A minibinder for a Cajanus cajan retrotransposon gag protein

The target is the retrotransposon gag domain-containing protein from Cajanus cajan.

Target sequence: MNCLDNQKVNYAVFMLVGEAEYWWDSTRRLLEGGGIIITWEVFRAKFFEKYFPNDVRRAKEIEFMQLKQGNMTVGEYASKFEELGKYNSTFFYHPDERMKCIKFEDGLRPELRKAVGILEISDFPTLIHKCN

Starting minibinder sequence: PLTPKQEEYKARFLEFAAQQDDPGSEIPRMALEFYEAARARLGDNGPPDRIEDVELAILLLREVIERREAEQAAR

Folding the sequences together gives this model.
């Protein structure tokens, strides 16, 4: 569609060597077979997903550690908390949900943190319910 | 100094760049920015051969951009 996008991808793809060259050829065919138009942004996203997955995970881990409710509703905060938590699997796939609840409470606005913190909730669905 | 494989790669790239119907330096500059982002993510402790490949790509893209901008300035 955009001729300039094709040229951008072609320059970047030309510089790929070895297995990266074969990787892109296979990935391109799968995307096109699924009806996806190859834009510059699609190429960049797939490349970094493939070759720098630890950087993406690391960035999401940092974002999770810094997450606070701030101006978000409790629902928005909870959704983002669960989304980012996937990148910190040691906290979210272990049976001890108390650590998960403590982390969530620490990020709540101060008035809500005080109100629910005294309940010492160890069940994440219950904690979310009490915050609403 | 470049290895024989790297010299062949350079020659292929310069030929590729000469055949492109793209005025100015906009397209190679975007590819340069892409590889500069990849270089930044590798850091100093990334795989040495990966760093070497990316740095070669950056060098060659800068060479093409400089030549095209010099040609435009000469007009």
């Amino acid at each position: 569609m955009n001729c300039l996008d094709n040229q951008k991808v072609n320059y970047a793809v030309f510089m790929l060597v070895g297995e990266a060259e074969y990787w892109w050829d296979s990935t391109r065919r799968l995307l096109e077979g699924g009806g996806i138009i190859i834009t510059w942004e699609v190429f960049r996203a797939k490349f970094f997903e493939k070759y720098f997955p630890n950087d993406v995970r690391r960035a999401k881990e940092i974002e999770f550690m810094q997450l606070k409710q701030g101006n978000m509703t409790v629902g928005e905060y909870a959704s983002k908390f669960e989304e980012l938590g996937k990148y910190n699997s040691t906290f979210f796939y272990h049976p001890d949900e108390r650590m998960k609840c403590i982390k969530f409470e620490d990020g709540l606005r101060p008035e809500l943190r005080k109100a629910v913190g005294i309940l010492e909730i160890s069940d994440f669905p219950t904690l979310i319910h009490k915050c609403n | 100094p470049l290895t024989p494989k790297q010299e062949e790669y350079k020659a292929r790239f310069l030929e590729f760049a000469a055949q492109q119907d793209d005025p100015g330096s906009e397209i190679p500059r975007m590819a340069l920015e892409f590889y500069e982002a990849a270089r930044a993510r590798l850091g100093d402790n990334g795989p040495p051969d990966r760093i070497e490949d990316v740095e070669l790509a950056i060098l060659l893209l800068r060479e093409v951009i400089e030549r095209r901008e010099a040609e435009q300035a000469a007009r």

Every structure here is computed rather than measured, and so is every verdict on whether a mutation helps binding, hurts it or leaves it alone.

Step 1. Provided F16L is present, the binder's hold on the target is predicted to loosen. In the starting design, our first parent, F16 reaches from helix 1 to the target's N10, Y11 and F14. With leucine, the binder cannot be placed reliably, so we can only infer that a smaller side chain covers those two aromatic rings less well. We keep the parent.

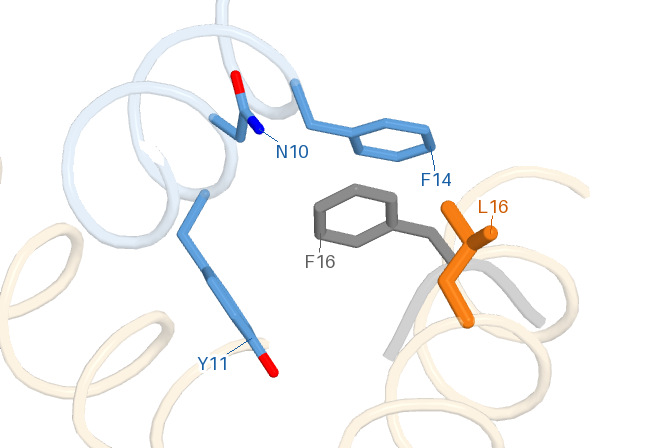
F16L laid onto the parent's pose, with the old side chain gray, the new one orange, and target residues N10, Y11 and F14 blue. Throughout, dashed lines are the polar contacts of just the one model drawn; the text follows the consensus of the predictions, so the two can differ.

Step 2. Note that D22L is expected to weaken the complex. D22 sits in a binder loop, where it rests against the target's Y11 and hydrogen-bonds to it. A leucine side chain cannot make that bond, which may be the cost, although the variant's position is too uncertain to show it. The aspartate stays.

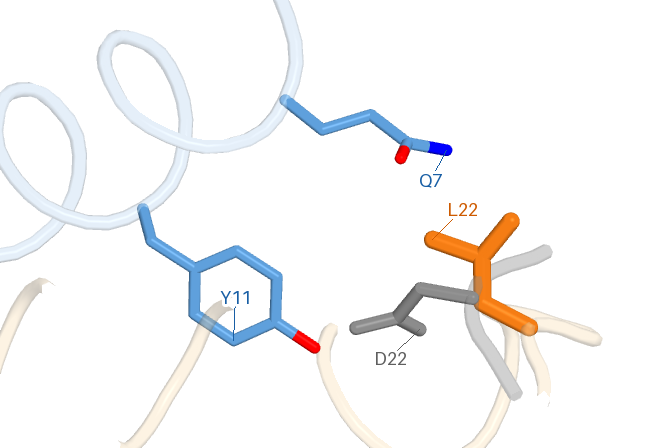
D22L laid onto the parent's pose, beside target residues Q7 and Y11.

Step 3. Carrying Y35M, the binder is predicted to bind less well than the parent. Y35, on helix 2, lies against the target's A12 and M15 and hydrogen-bonds to the backbone of A12. We get no trustworthy picture of the variant, but methionine has neither the ring nor the hydroxyl, and either could matter. We retain the tyrosine.

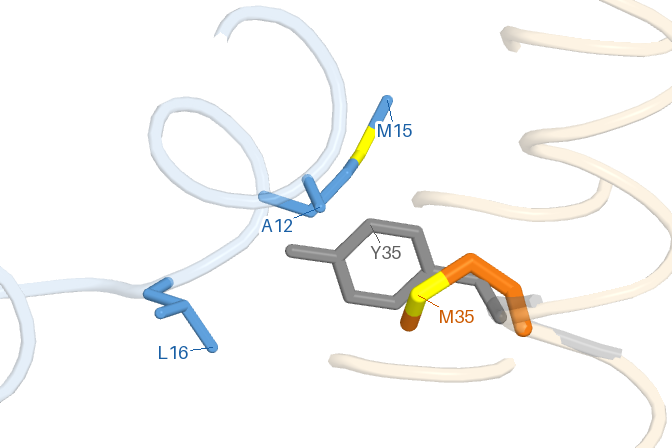
Y35M with target residues A12, M15 and L16.

Step 4. The A17I variant's predicted affinity probably sinks below the parent's. A17, on helix 1, only grazes the target's Y11. A bulky, branched isoleucine may crowd this spot, though without a dependable model of the complex that remains a guess. We leave the mutation behind.

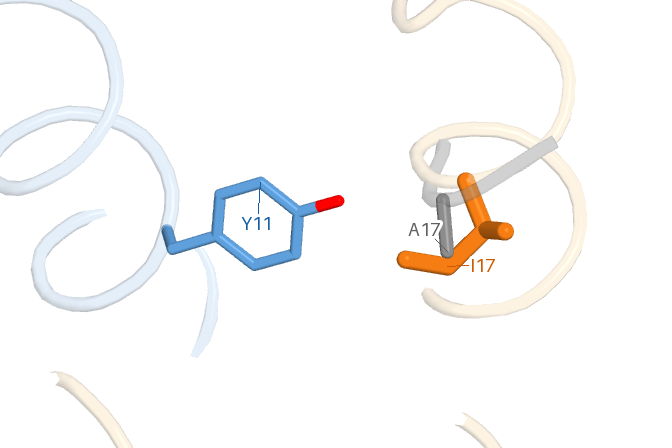
A17I laid onto the parent's pose, next to the target's Y11.

Step 5. Where Y9N and I27E are made together, computed affinity drops steeply. On helix 1, Y9 contacts the target's M15 and V17 and hydrogen-bonds to the M15 backbone. On helix 2, I27 nestles among the target's L4, Q7, K8 and Y11. The variant finds no convincing placement. Removing a ring and putting a charge at a packed hydrophobic position could each do harm, and we cannot separate them. Neither goes forward.

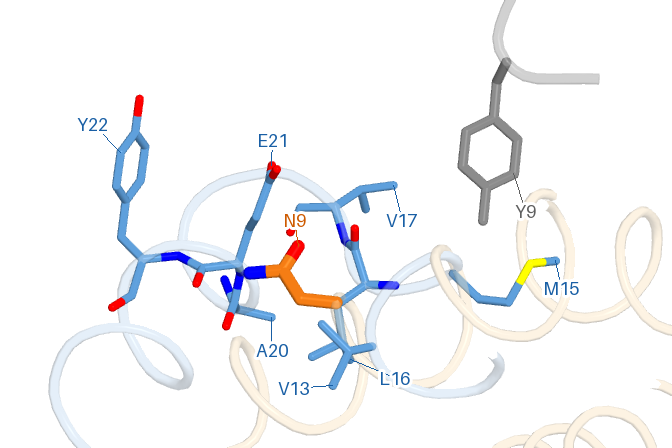
Y9N laid onto the parent's pose, among target residues including M15, L16, V17 and E21.

Step 6. Provided R41K is present, the binder's modelled hold tightens. R41, on helix 2, leans on the target's F48 and F52. Lysine keeps both contacts and adds a salt bridge to the target's D55. It seems to suit a place where a hydrophobic patch meets an acid, offering its carbon chain to the rings and its charged tip to the carboxylate. This variant becomes the parent.

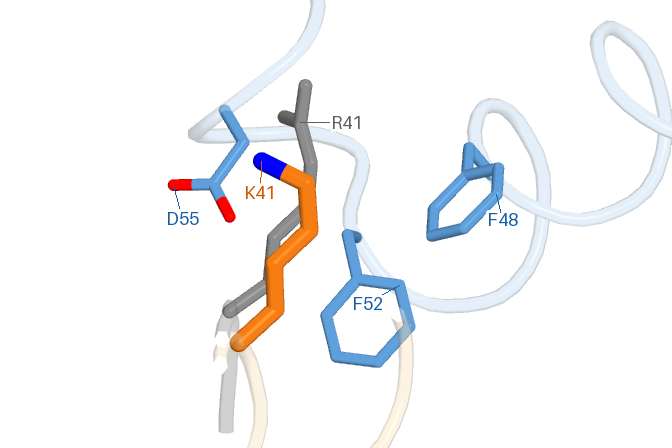
R41K with target residues F48, F52 and D55.

Step 7. Note that F16M is expected to weaken the complex greatly. We again give up the phenyl ring that meets the target's N10, Y11 and F14, and again the bound arrangement is uncertain. Branched leucine and flexible methionine both fall short, suggesting that this position needs a broad, flat ring as well as hydrophobicity. F16 remains.

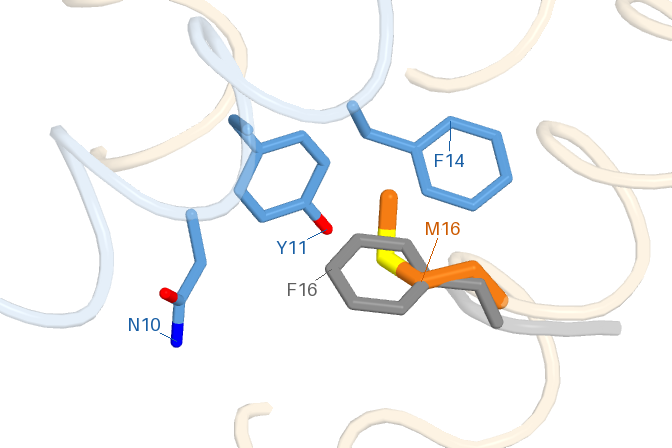
F16M with target residues N10, Y11 and F14.

Step 8. Carrying D22N and A38L, the binder is impaired in predicted binding relative to the parent. Its N22 loses the aspartate's hydrogen bond and packing with the target's Y11 and merely brushes Q7, while the binder's D21 loses its backbone hydrogen bond to that glutamine. On helix 2, L38 adds the target's F47 to alanine's contacts with F48 and F52, and the binder's Y35 gains a bond to the target's L16 backbone. The loop losses may outweigh these gains, in line with step 2, but neither mutation is tested alone. We discard both.

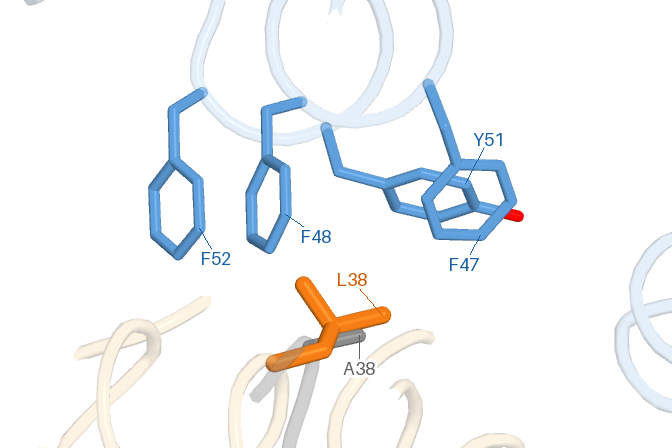
A38L with target residues F47, F48, Y51 and F52.

Step 9. With R12V and Y35W, the variant's computed affinity probably sinks far below the parent's. On helix 1, V12 settles against the target's F14, which arginine hardly reached. W35 keeps the target's A12 and M15 and adds L16 and F47, but loses the hydrogen bond to the A12 backbone. Elsewhere, the binder's D22 stops packing against the target's Y11, and its K41 loses the salt bridge. Both replacements for Y35 lack its hydroxyl, which hints that the bond matters, though R12V may share the blame. The parent stands.

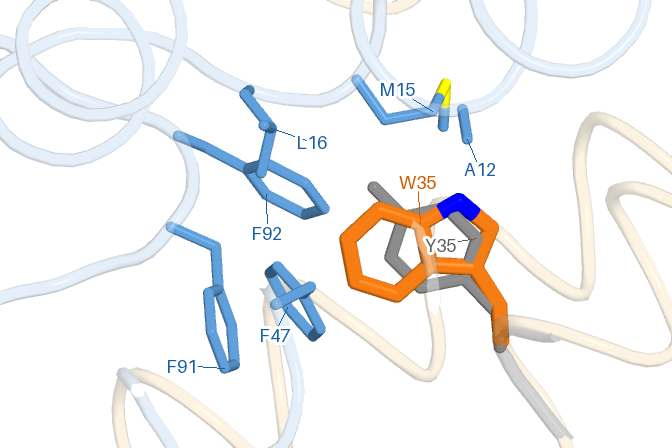
Y35W with the parent laid onto the new pose, among target residues including A12, M15, L16 and F47.

Step 10. Where Y9R and K41A are made, predicted affinity slips. In this parent, Y9 hydrogen-bonds to the target's backbone at F14 and M15 and lies against M15 and V17, whereas R9 keeps only the V17 contact. A41 still touches the target's F52 but gives up F48 and the D55 salt bridge. Both sites lose interactions, so either could be responsible, and we keep the parent.

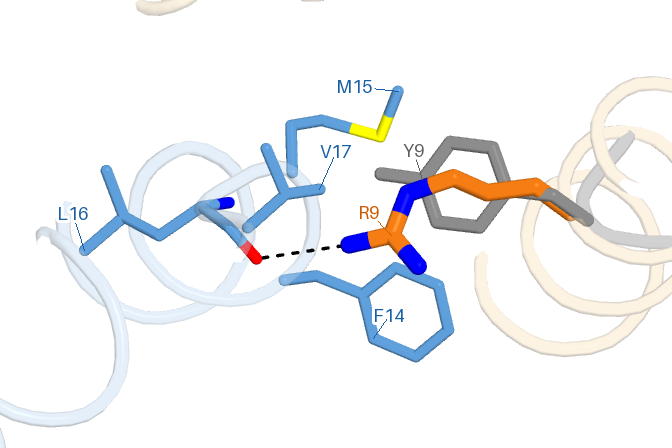
Y9R with the parent laid onto the new pose, beside target residues F14, M15, L16 and V17.

Step 11. Provided A57Y is present, the binder's hold is expected to loosen. A57, on helix 3, sits against the target's M15, while tyrosine meets V17 instead. The binder's Y9 also loses its bond to the target's F14 backbone, and the binder's F16 and K41 lose touch with the target's N10 and F52, respectively. Such scattered losses suggest that the large ring nudges the whole binder out of position. We stay with alanine.

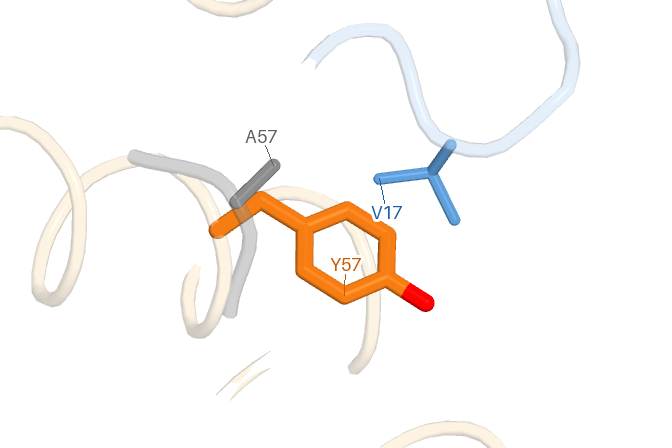
A57Y with the parent laid onto the new pose, next to the target's V17.

Step 12. Note that L60P is expected to strengthen the complex. On helix 3, proline contacts the target's M15, just as leucine does. The binder's Y9 trades its two backbone hydrogen bonds and its M15 contact for a hydrogen bond to the target's E21, while the binder's K10 and Y35 pick up the target's M15 and F47, respectively. Proline usually disturbs a helix, and a local distortion might reseat the binder, but the contacts do not clearly explain the gain. This is our new parent, with R41K and L60P.

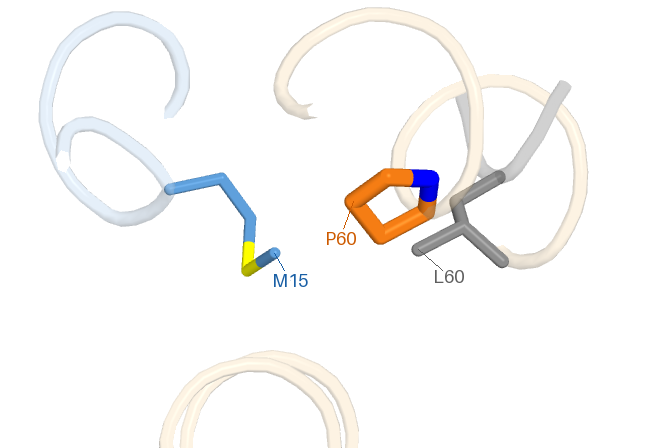
L60P with the target's M15.

Step 13. Carrying M30L, the binder is predicted to bind far less well than the parent. At this helix 2 position, methionine and leucine both touch the target's K8. Elsewhere, the binder's Y9, K10 and L61 lose interactions with the target's E21, M15 and Y11, respectively, while its Q20 gains Y11 and its Y35 and A57 gain M15. This reshuffling does not readily account for so large a drop. We set the mutation aside.

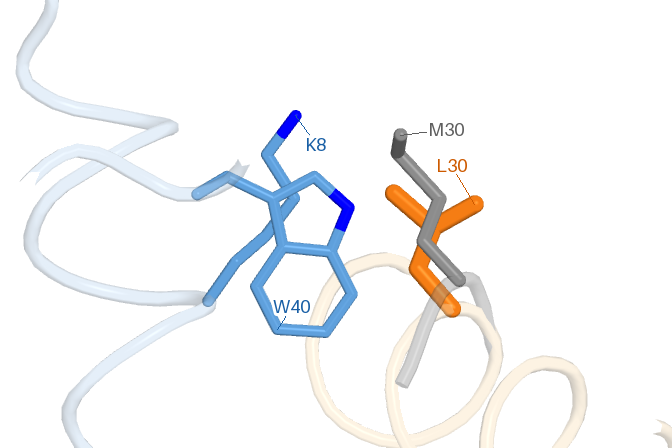
M30L with target residues K8 and W40.

Step 14. With Y9R and M30E, the variant's predicted affinity probably rises above the parent's. Y9 touches the target's V17 and hydrogen-bonds to E21. R9 forms a salt bridge with that glutamate, bonds to the target's backbone at F14 and L16, and lies along F14, M15 and V17. E30 keeps methionine's contact with the target's K8, adds a salt bridge to it, and both touches and hydrogen-bonds to the target's W40. Each new charge finds an opposite one, so both may contribute. Arginine does much less in step 10, where the parent and the accompanying mutation differ, so its value seems to depend on context. Both mutations join the parent.

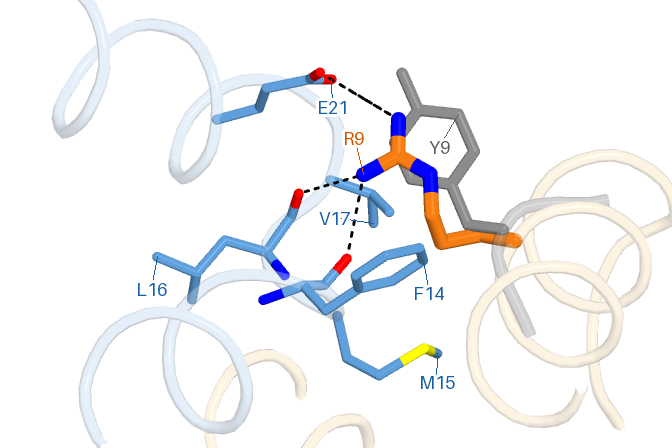
Y9R with target residues F14, M15, L16, V17 and E21.

Step 15. Where P28F and A57W are made, modelled affinity falls sharply. On helix 2, F28 meets the target's Y11, as proline does. A57 scarcely reaches the target's M15, whereas W57 bonds to its backbone and spreads over M15, L16, A20, F47 and Y51. Yet the binder's R9 stops packing against the target's F14 and M15, and its F13 leaves the target's Y11. As in step 11, bulk at position 57 may displace helix 1, though P28F could also contribute. We take neither.

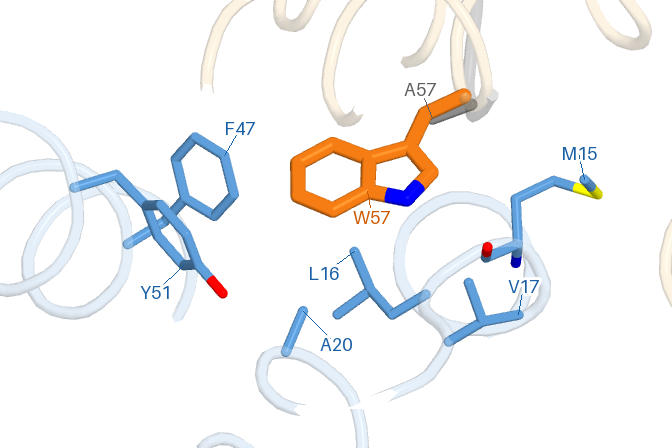
A57W with target residues M15, L16, V17, A20, F47 and Y51.

Step 16. Provided F34L is present, the binder's hold is predicted to loosen. F34, on helix 2, sits among the target's W40, F43, R44 and F47, and leucine exchanges F43 for F48. The binder's A31, Y35 and A38 gain contacts, but its R9 and R12 stop packing against the target's F14, and its K41 against the target's D55. Phenylalanine may simply fill this aromatic site better, and we keep it.

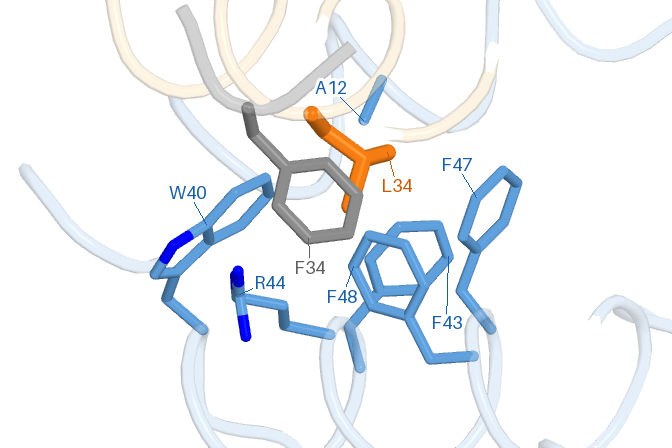
F34L with target residues A12, W40, F43, R44, F47 and F48.

The best design is therefore the parent from step 14, carrying Y9R, M30E, R41K and L60P. It is predicted to bind far better than the starting design, and its interface is modelled with confidence.

Final sequence: PLTPKQEERKARFLEFAAQQDDPGSEIPREALEFYEAARAKLGDNGPPDRIEDVELAILPLREVIERREAEQAAR

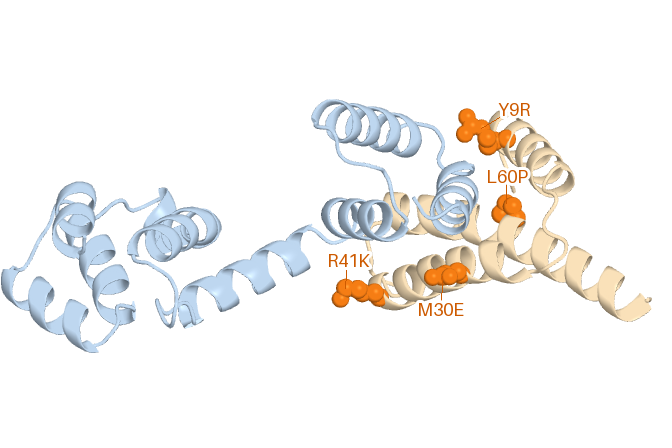
The whole final complex, with the target pale blue, the binder pale orange and the side chains that differ from the start as orange spheres.

So what does this target want? The predictions favor an aromatic core on the binder: F16, alongside F13, against the target's Y11 and F14; F34 among the target's W40, F43 and F47; and Y35 with its hydrogen bond to the target's A12 backbone. Around that core, they favor complementary charges, with the binder's R9, E30 and K41 facing the target's E21, K8 and D55, although the first two are only seen to help together. They also prefer proline to leucine at binder position 60, for unclear reasons, and support keeping D22 and, less directly, a hydrophobic I27.

The predictions argue against replacing the binder's rings at 16, 34 and 35 with aliphatic chains, against leucine at 30, and against added bulk at 17 or 57. A larger side chain can touch more of this target and still come with weaker predicted binding, so judge each mutation by what happens across the whole interface.